Editing a nanobody against a Mycobacteriaceae amidohydrolase

The target was an amidohydrolase from Mycobacteriaceae, or possibly one domain of it: MTVGIGLAGVHVLRGRDEGDSFQQGYELGRRVVHLVEDGTSPQTACETMVWADQIGRGARYSRAEVQARTAGCLEAVSDVTER

The starting binder was a nanobody, numbered sequentially along its chain: QVQLVESGGGLVQAGGSLRLSCAASGRTSGILAVGWFRQAPGKERESVAAIDFLLDSPHYADSVKGRFTISRDNSKNTVYLQMNSLKPEDTAVYYCAALVRRLGPGSGTTIYWGQGTQVTVSS

Modelled complex:
Amino acid sequence: MTVGIGLAGVHVLRGRDEGDSFQQGYELGRRVVHLVEDGTSPQTACETMVWADQIGRGARYSRAEVQARTAGCLEAVSDVTER
Amino acid sequence: QVQLVESGGGLVQAGGSLRLSCAASGRTSGILAVGWFRQAPGKERESVAAIDFLLDSPHYADSVKGRFTISRDNSKNTVYLQMNSLKPEDTAVYYCAALVRRLGPGSGTTIYWGQGTQVTVSS
Repeated sequence: MTVGIGLAGVHVLRGRDEGDSFQQGYELGRRVVHLVEDGTSPQTACETMVWADQIGRGARYSRAEVQARTAGCLEAVSDVTER
Repeated sequence: QVQLVESGGGLVQAGGSLRLSCAASGRTSGILAVGWFRQAPGKERESVAAIDFLLDSPHYADSVKGRFTISRDNSKNTVYLQMNSLKPEDTAVYYCAALVRRLGPGSGTTIYWGQGTQVTVSS
């Protein structure tokens, strides 16, 4: 959540939504379960997909947002491989 | 220790095509993904496209979808950006970057950048 300091009637978003980041990462993780089952480390798979997906979104995420996206991805892989 | 060299830039008329190459050398076995970025004078660098080496999946920014295609060759040491239907607003210095897995204990990645190649699209 970000508090903007702007002109009256102007909505300025300055921060990052780490909850959305976690969810977006979770969706990426669901896509890479097969790679992990084939021997790719969860961390490597998730960091790679988060980086490539960021490029496709045309976004610049803060370090915290990248970490949240990676954490969501790792959670998704863990959820599937533990079940 | 990965070195990246872009090539294939130049001057082209609007509506034309160019093919950019990103040639990698050094510890290329550690490359996990390659992306293309561009920067026009007075503007911030923006992402264009990426290909991950895990699923071999292309990723495109909205501004180039349908016009640009990212791919890599069988050697996996060169990544291409085919740019079709070029517009004057595509004029920029184009950079490739590689996400590379670090060696040693622990986890992590680092990013290596090329020096860039100029693309100029005349109207």

Every structure and every effect on binding described here was predicted by computer rather than measured.

The first candidate carried D52I, L55M and H59W in the binder's CDR2 loop. Predicted binding went down, so the starting binder remained the parent sequence. Binder D52 had touched target M49, and isoleucine added T48 and A52. Tryptophan kept histidine's contact with target A52 and added M49 and G56. Methionine, however, retained target M49 while losing leucine's contacts with V32 and L35. Elsewhere, binder T109 gained a backbone hydrogen bond to target E47, but binder L32, A50 and L54 all lost some packing, which may have outweighed the gains.

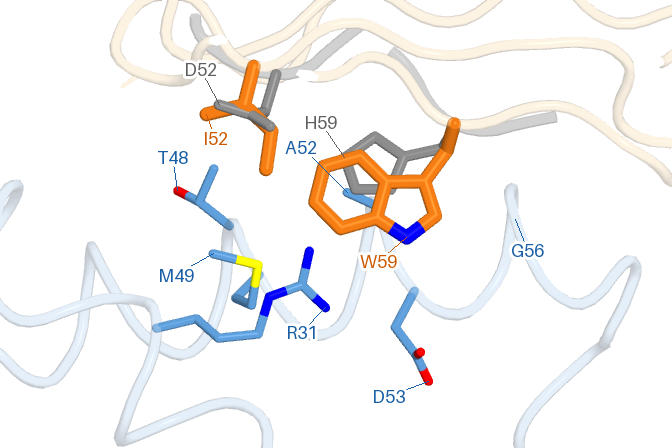
H59W and D52I, with old side chains in gray, new ones in orange, and target R31, T48, M49, A52, D53 and G56 in blue. The close-ups each come from a single predicted structure, whose polar contacts are dashed; the description keeps to bonds found in a majority of the models.

Next came A33D, D52G and G108S. They were flagged for a possible large loss of affinity and dropped. In the parent sequence, A33 had rested against target W51 and D52 against target M49, while G108 only grazed target E47. The candidate could not be placed reliably on the target, so its new contacts were unknown. Burying an aspartate against a tryptophan ring was one plausible cost, since a charge is hard to strip of water.

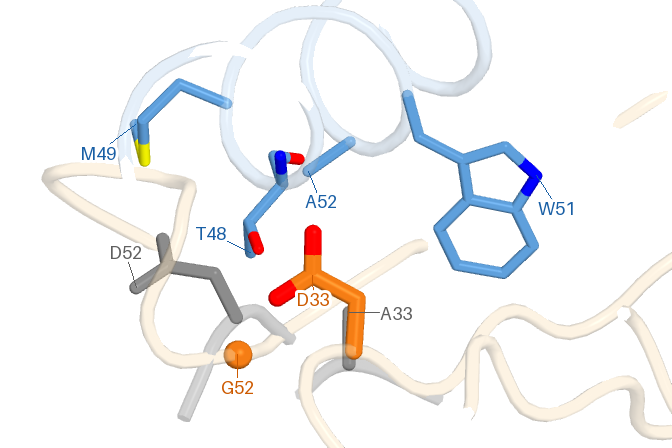
A33D and D52G laid onto the parent sequence's pose, beside target T48, M49, W51 and A52.

L32H and V34I changed CDR1. Computationally, this binder bound far less favorably than the parent sequence, which was retained. Binder L32 had lain across target T44 and T48, one helical turn apart, and binder V34 had just brushed target W51. No dependable complex emerged. A rigid, polar histidine ring may have fitted the threonines poorly, although the extra bulk at position 34 could also have mattered.

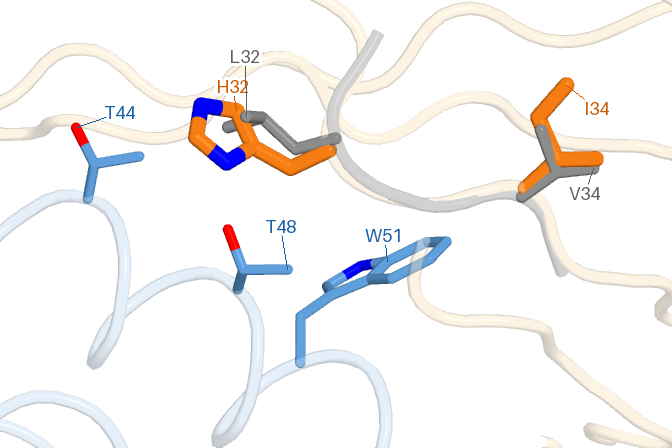
L32H and V34I overlaid on the parent sequence's pose, with target T44, T48 and W51.

With L54I, A97I and L99I introduced, predicted affinity fell steeply, and the edits were discarded. Binder L54 had nestled against target L35, A45 and T48. In CDR3, L99 had covered target T48 and W51, with binder A97 at the edge of that tryptophan. The new binding arrangement was uncertain. Isoleucine is as hydrophobic as leucine but branches closer to the backbone, so the result suggested that shape mattered here as well as greasiness.

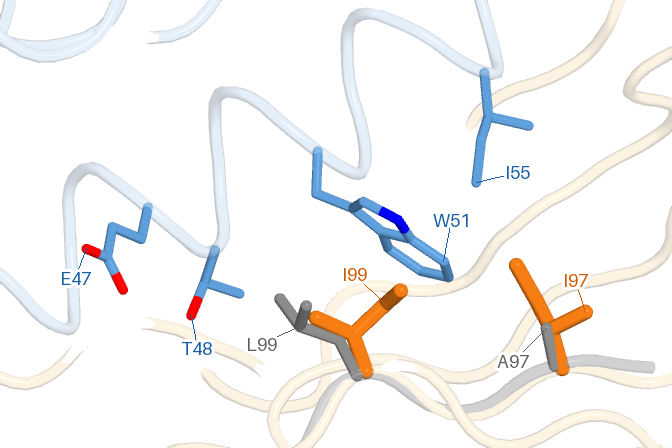
L99I and A97I placed on the parent sequence's pose, near target E47, T48, W51 and I55.

The next candidate paired L55D with T109S. Predicted binding went far down, leaving the parent sequence unchanged. Binder L55 had occupied a hydrophobic patch formed by target V32, L35 and M49, whereas binder T109 had scarcely met target E47. With no trustworthy structure, the cause could only be inferred, but that patch offered nothing to balance an aspartate's charge.

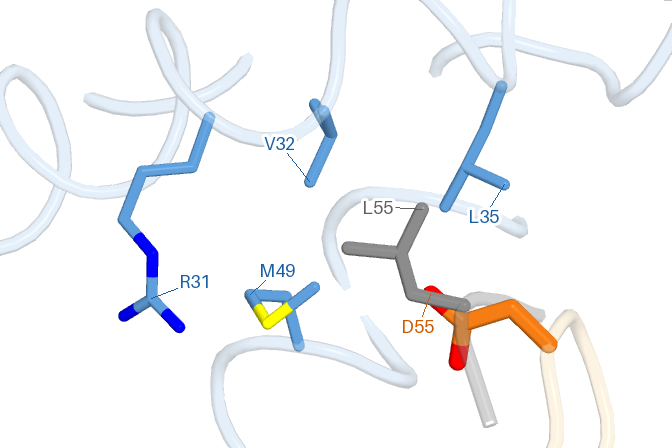
L55D with target R31, V32, L35 and M49.

A50L, L54F and L99F drew a flag for a possible severe drop in affinity and were not kept. Binder A50 had sat against target A52 and I55, while the two leucines shared target T48. The prediction did not settle on a pose. Each edit enlarged a side chain already touching the target, so crowding was a reasonable explanation.

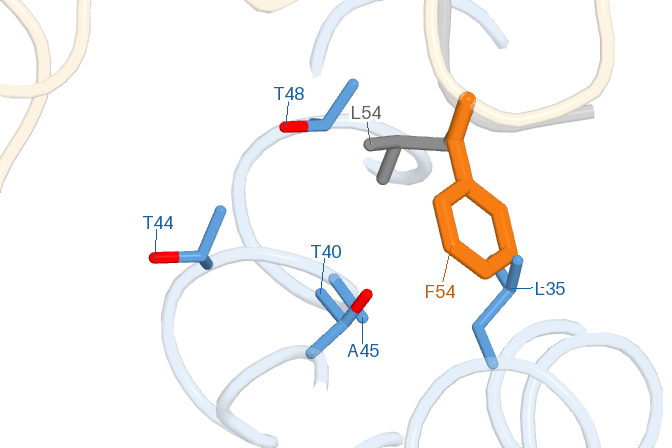
L54F superimposed on the parent sequence's pose, with target L35, T40, T44, A45 and T48.

L32R, A33L and V34Y rewrote consecutive CDR1 positions. This binder was computed to bind much less favorably than the parent sequence and was set aside. The original stretch had faced target T44, T48 and W51, and its replacement could not be positioned with confidence. All the new side chains were larger and may have held the loop away from the helix.

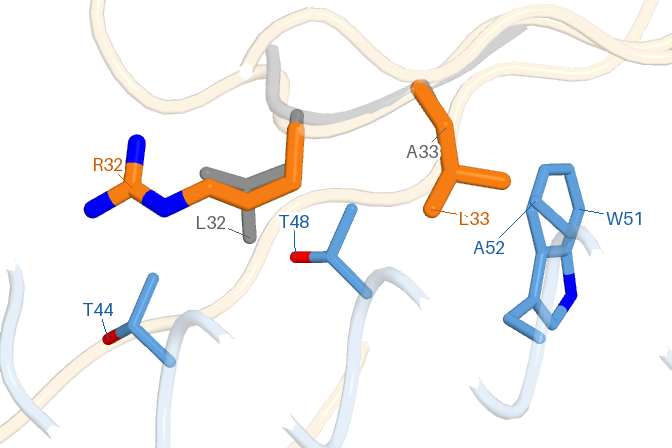
A33L and L32R laid onto the parent sequence's pose, beside target T44, T48, W51 and A52.

With D52G and T109V in place, modelled affinity fell sharply, and the parent sequence stood. No reliable contacts could be read from this candidate. Glycine removed the side chain that had met target M49, and valine removed a hydroxyl near target E47. D52G had now appeared in two heavy losses, hinting that CDR2 needed a side chain there for packing or stiffness, though it had company both times.

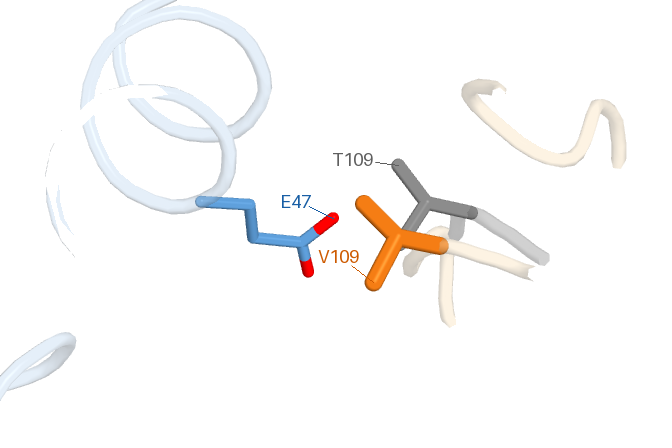
T109V overlaid on the parent sequence's pose, next to target E47.

S107D, G108R and I111K put charges into CDR3. Predicted binding went up, and this candidate became the parent sequence. Binder S107 had had no lasting contact, whereas D107 reached target Q43. Binder K111 lay against target W51 as isoleucine had, something lysine's long hydrocarbon stem allows. R108 found no steady partner, where glycine had skimmed target E47. The new contact or the altered charge of the loop may have helped, but no single edit could be credited.

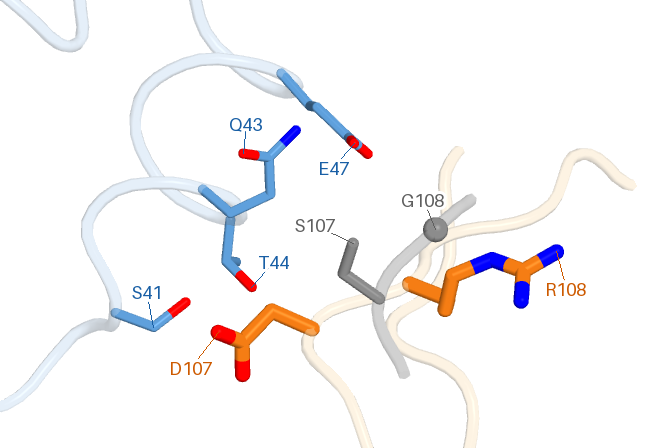
S107D and G108R with target S41, Q43, T44 and E47.

The flag on A33F and G35L was a possible major loss of affinity, and neither edit was carried forward. Binder A33 had fitted against target W51, and binder G35 had lightly touched target W51 and I55. The candidate yielded no convincing complex. These small residues probably left room for the target's tryptophan, room that phenylalanine and leucine would have taken up.

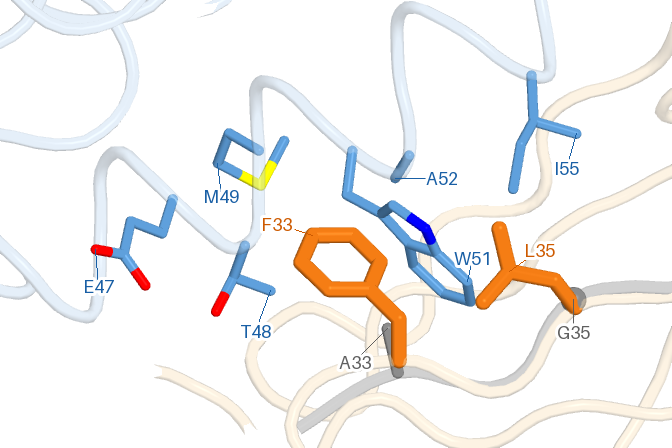
A33F and G35L placed on the parent sequence's pose, with target E47, T48, M49, W51, A52 and I55.

Computationally, the binder carrying D52E and G106I bound more favorably than the parent sequence, which it replaced. Glutamate preserved the negative charge and, being one carbon longer, touched target A52 as well as M49. Binder position 106 had no stable contact before or after, but its neighbors adjusted: D107 traded target Q43 for a hydrogen bond to target T44, and R108 settled against target Q43 and E47. Either the longer acid or a better-seated CDR3 could have accounted for the gain.

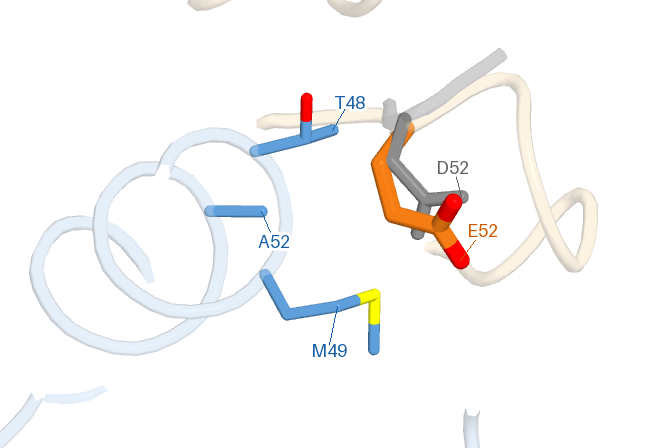
D52E with target T48, M49 and A52.

With L32F, G35R and L54V introduced, expected affinity fell a long way, and the candidate was dropped. Binder L32 had contacted target T44 and T48, binder G35 had bordered target W51 and I55, and binder L54 had met target A45 and T48. The new pose was too uncertain to interpret. Arginine may have forced bulk and charge into a tight hydrophobic space, while phenylalanine may have been too broad and valine too short.

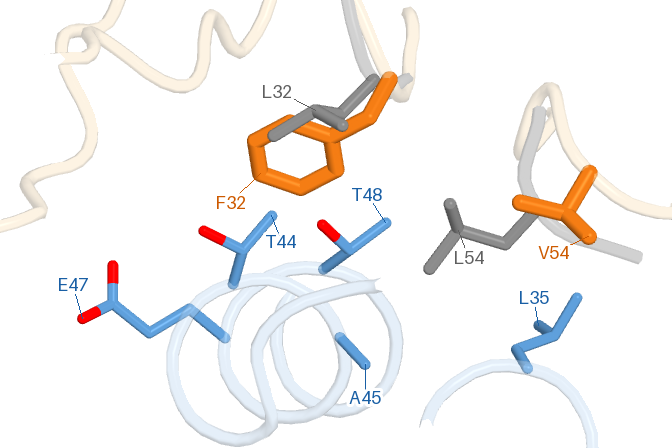
L54V and L32F superimposed on the parent sequence's pose, near target L35, T44, A45, E47 and T48.

L54I, H59K and T109S followed. Predicted binding went down markedly, so the parent sequence was kept. Binder I54 actually added target L35 and M49 to leucine's contacts with A45 and T48. Binder K59 still met target A52, but brought a positive charge close to target R31. Binder T109 had by now been pressing against and hydrogen bonding to target E47, which serine hardly reached. Binder R108 also lost target Q43 and E47, and binder A97 lost target W51. Repulsion and a loosened CDR3 were both plausible causes.

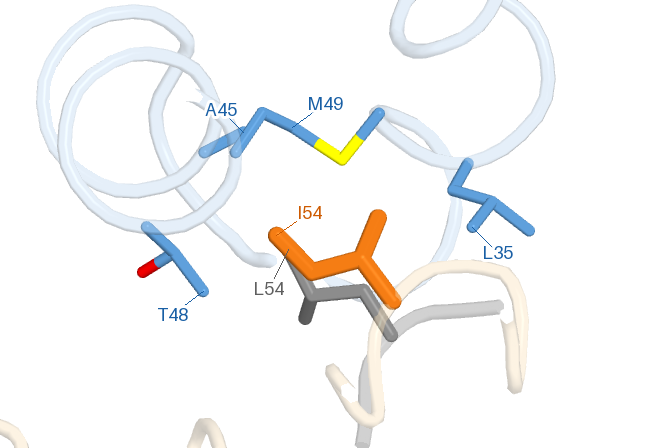
L54I with target L35, A45, T48 and M49.

L32K, L55R and S57D were flagged for a possible large affinity loss and left behind. Binder K32 preserved leucine's contacts with target T44 and T48. Binder L55 had touched target R31, L35 and M49, of which arginine kept only L35. Binder D57 lost serine's faint contact with target R31, and binder R108 came away from target E47. An arginine was probably ill suited to a hydrophobic patch bordered by another arginine, although its effect was not isolated.

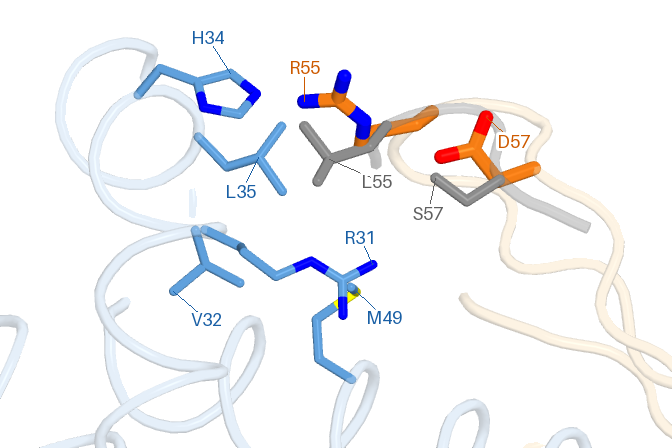
L55R and S57D with target R31, V32, H34, L35 and M49.

G30S and L32N both lay in CDR1. This binder was computed to bind more favorably than the parent sequence and took its place. Position 30 had no persistent target contact as either residue. Binder N32 gave up leucine's contact with target T44 but stayed against T48 and formed a hydrogen bond to it, a natural pairing of an amide with a threonine. In CDR3, T109 shifted its packing from target E47 to T44, and D107 lost its hydrogen bond to target T44. The new bond to T48 was a likely contributor, though G30S may also have influenced the loop.

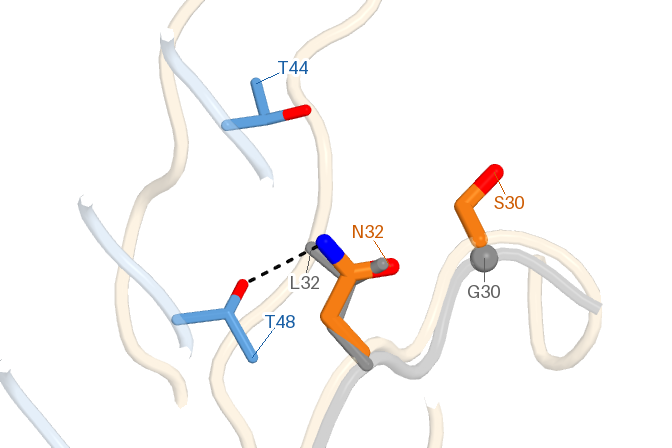
L32N and G30S with target T44 and T48.

With L54V and L99I introduced, predicted affinity fell heavily, and the parent sequence stayed. Binder L54 had reached target A45, T48 and M49, and the shorter valine held none of them. Binder position 99 moved from target T48 and W51 to W51 and I55. The whole binder shifted: N32 abandoned target T48 for W51, E52 picked up both of those residues, and framework F37 lost target W51. The two leucines appeared to help align the binder along the helix.

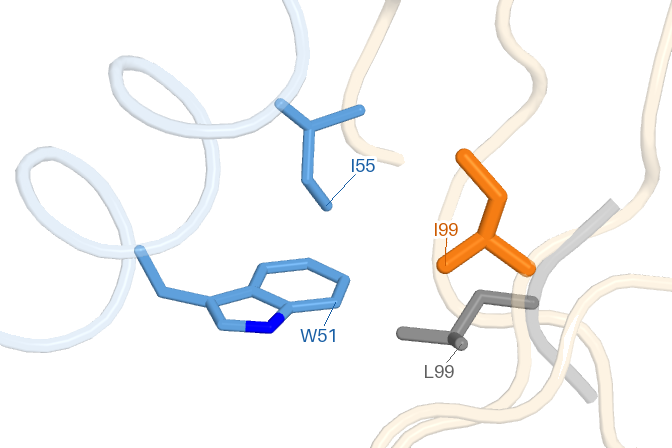
L99I with target W51 and I55, the old binder laid onto the new pose.

Another candidate combined G35V and D107N. Modelled binding went down greatly, and the edits were rejected. Valine made firm contact with target I55, which glycine had only grazed, while asparagine lost the hydrogen bond that binder D107 had been making to target S41. The pose moved again, separating binder N32 from target T48 and binder F37 from target W51. Added bulk at position 35, the lost CDR3 anchor, or both may have displaced it.

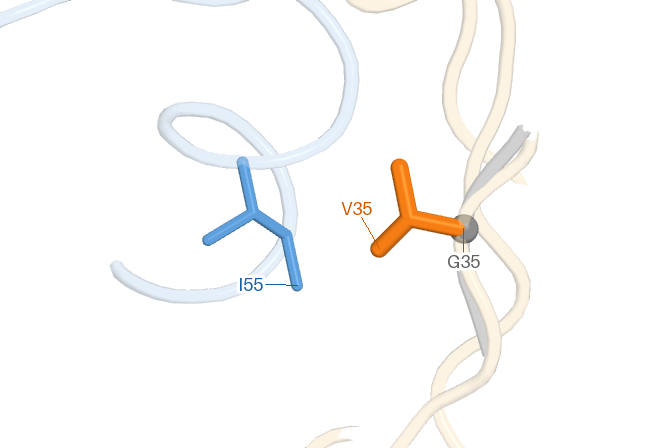
G35V beside target I55, with the old binder overlaid on the new pose.

The flag on N32K, L55Q and L99N was a possible steep loss of affinity, so the parent sequence was retained. Binder N32 had hydrogen bonded to target T48, binder L55 had touched target M49, and binder L99 had covered target T48 and W51. No credible pose was found. Replacing the asparagine while making both leucines polar probably weakened hydrogen bonding and hydrophobic packing together.

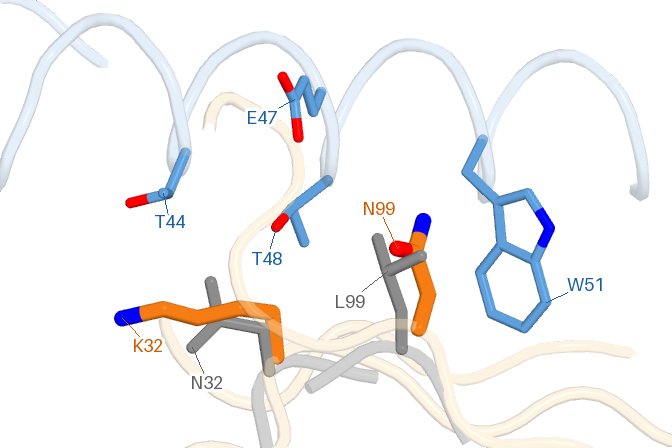
L99N and N32K laid onto the parent sequence's pose, with target T44, E47, T48 and W51.

The best design overall carried G30S, L32N, D52E, G106I, S107D, G108R and I111K. It had a confidently modelled interface and was predicted to bind far better than the starting binder: QVQLVESGGGLVQAGGSLRLSCAASGRTSSINAVGWFRQAPGKERESVAAIEFLLDSPHYADSVKGRFTISRDNSKNTVYLQMNSLKPEDTAVYYCAALVRRLGPIDRTTKYWGQGTQVTVSS

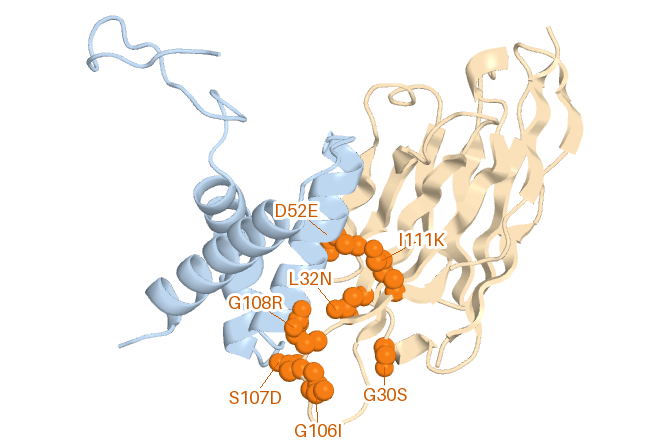
The final complex, with the target in pale blue, the binder in pale orange, and side chains that differ from the start as orange spheres.

The predictions favored a close, largely hydrophobic fit around target W51 and I55, supplied by binder A33, F37, A50, A97, L99 and K111. In CDR2 they favored leucines at 54 and 55 against target M49, with binder E52 and H59 against target A52. Polar contacts surrounded this core: binder N32 hydrogen bonded to target T48, binder D107 to target S41, and binder T109 to target E47, which also formed a salt bridge with binder R108. The unedited framework added a hydrogen bond from S47 to the backbone of target I55 and a salt bridge from E44 to target R60.

Because edits always came in groups, preferences at single positions remained inferences. On that footing, the predictions favored keeping binder positions 33, 35 and 50 small, leucine at 54, 55 and 99, asparagine at 32, glutamate at 52, and aspartate, arginine and threonine at 107 to 109. They disfavored extra bulk at 33 and 35, beta-branched or aromatic replacements at 54 and 99, glycine at 52, polar or charged residues at 55, and positive charge near target R31.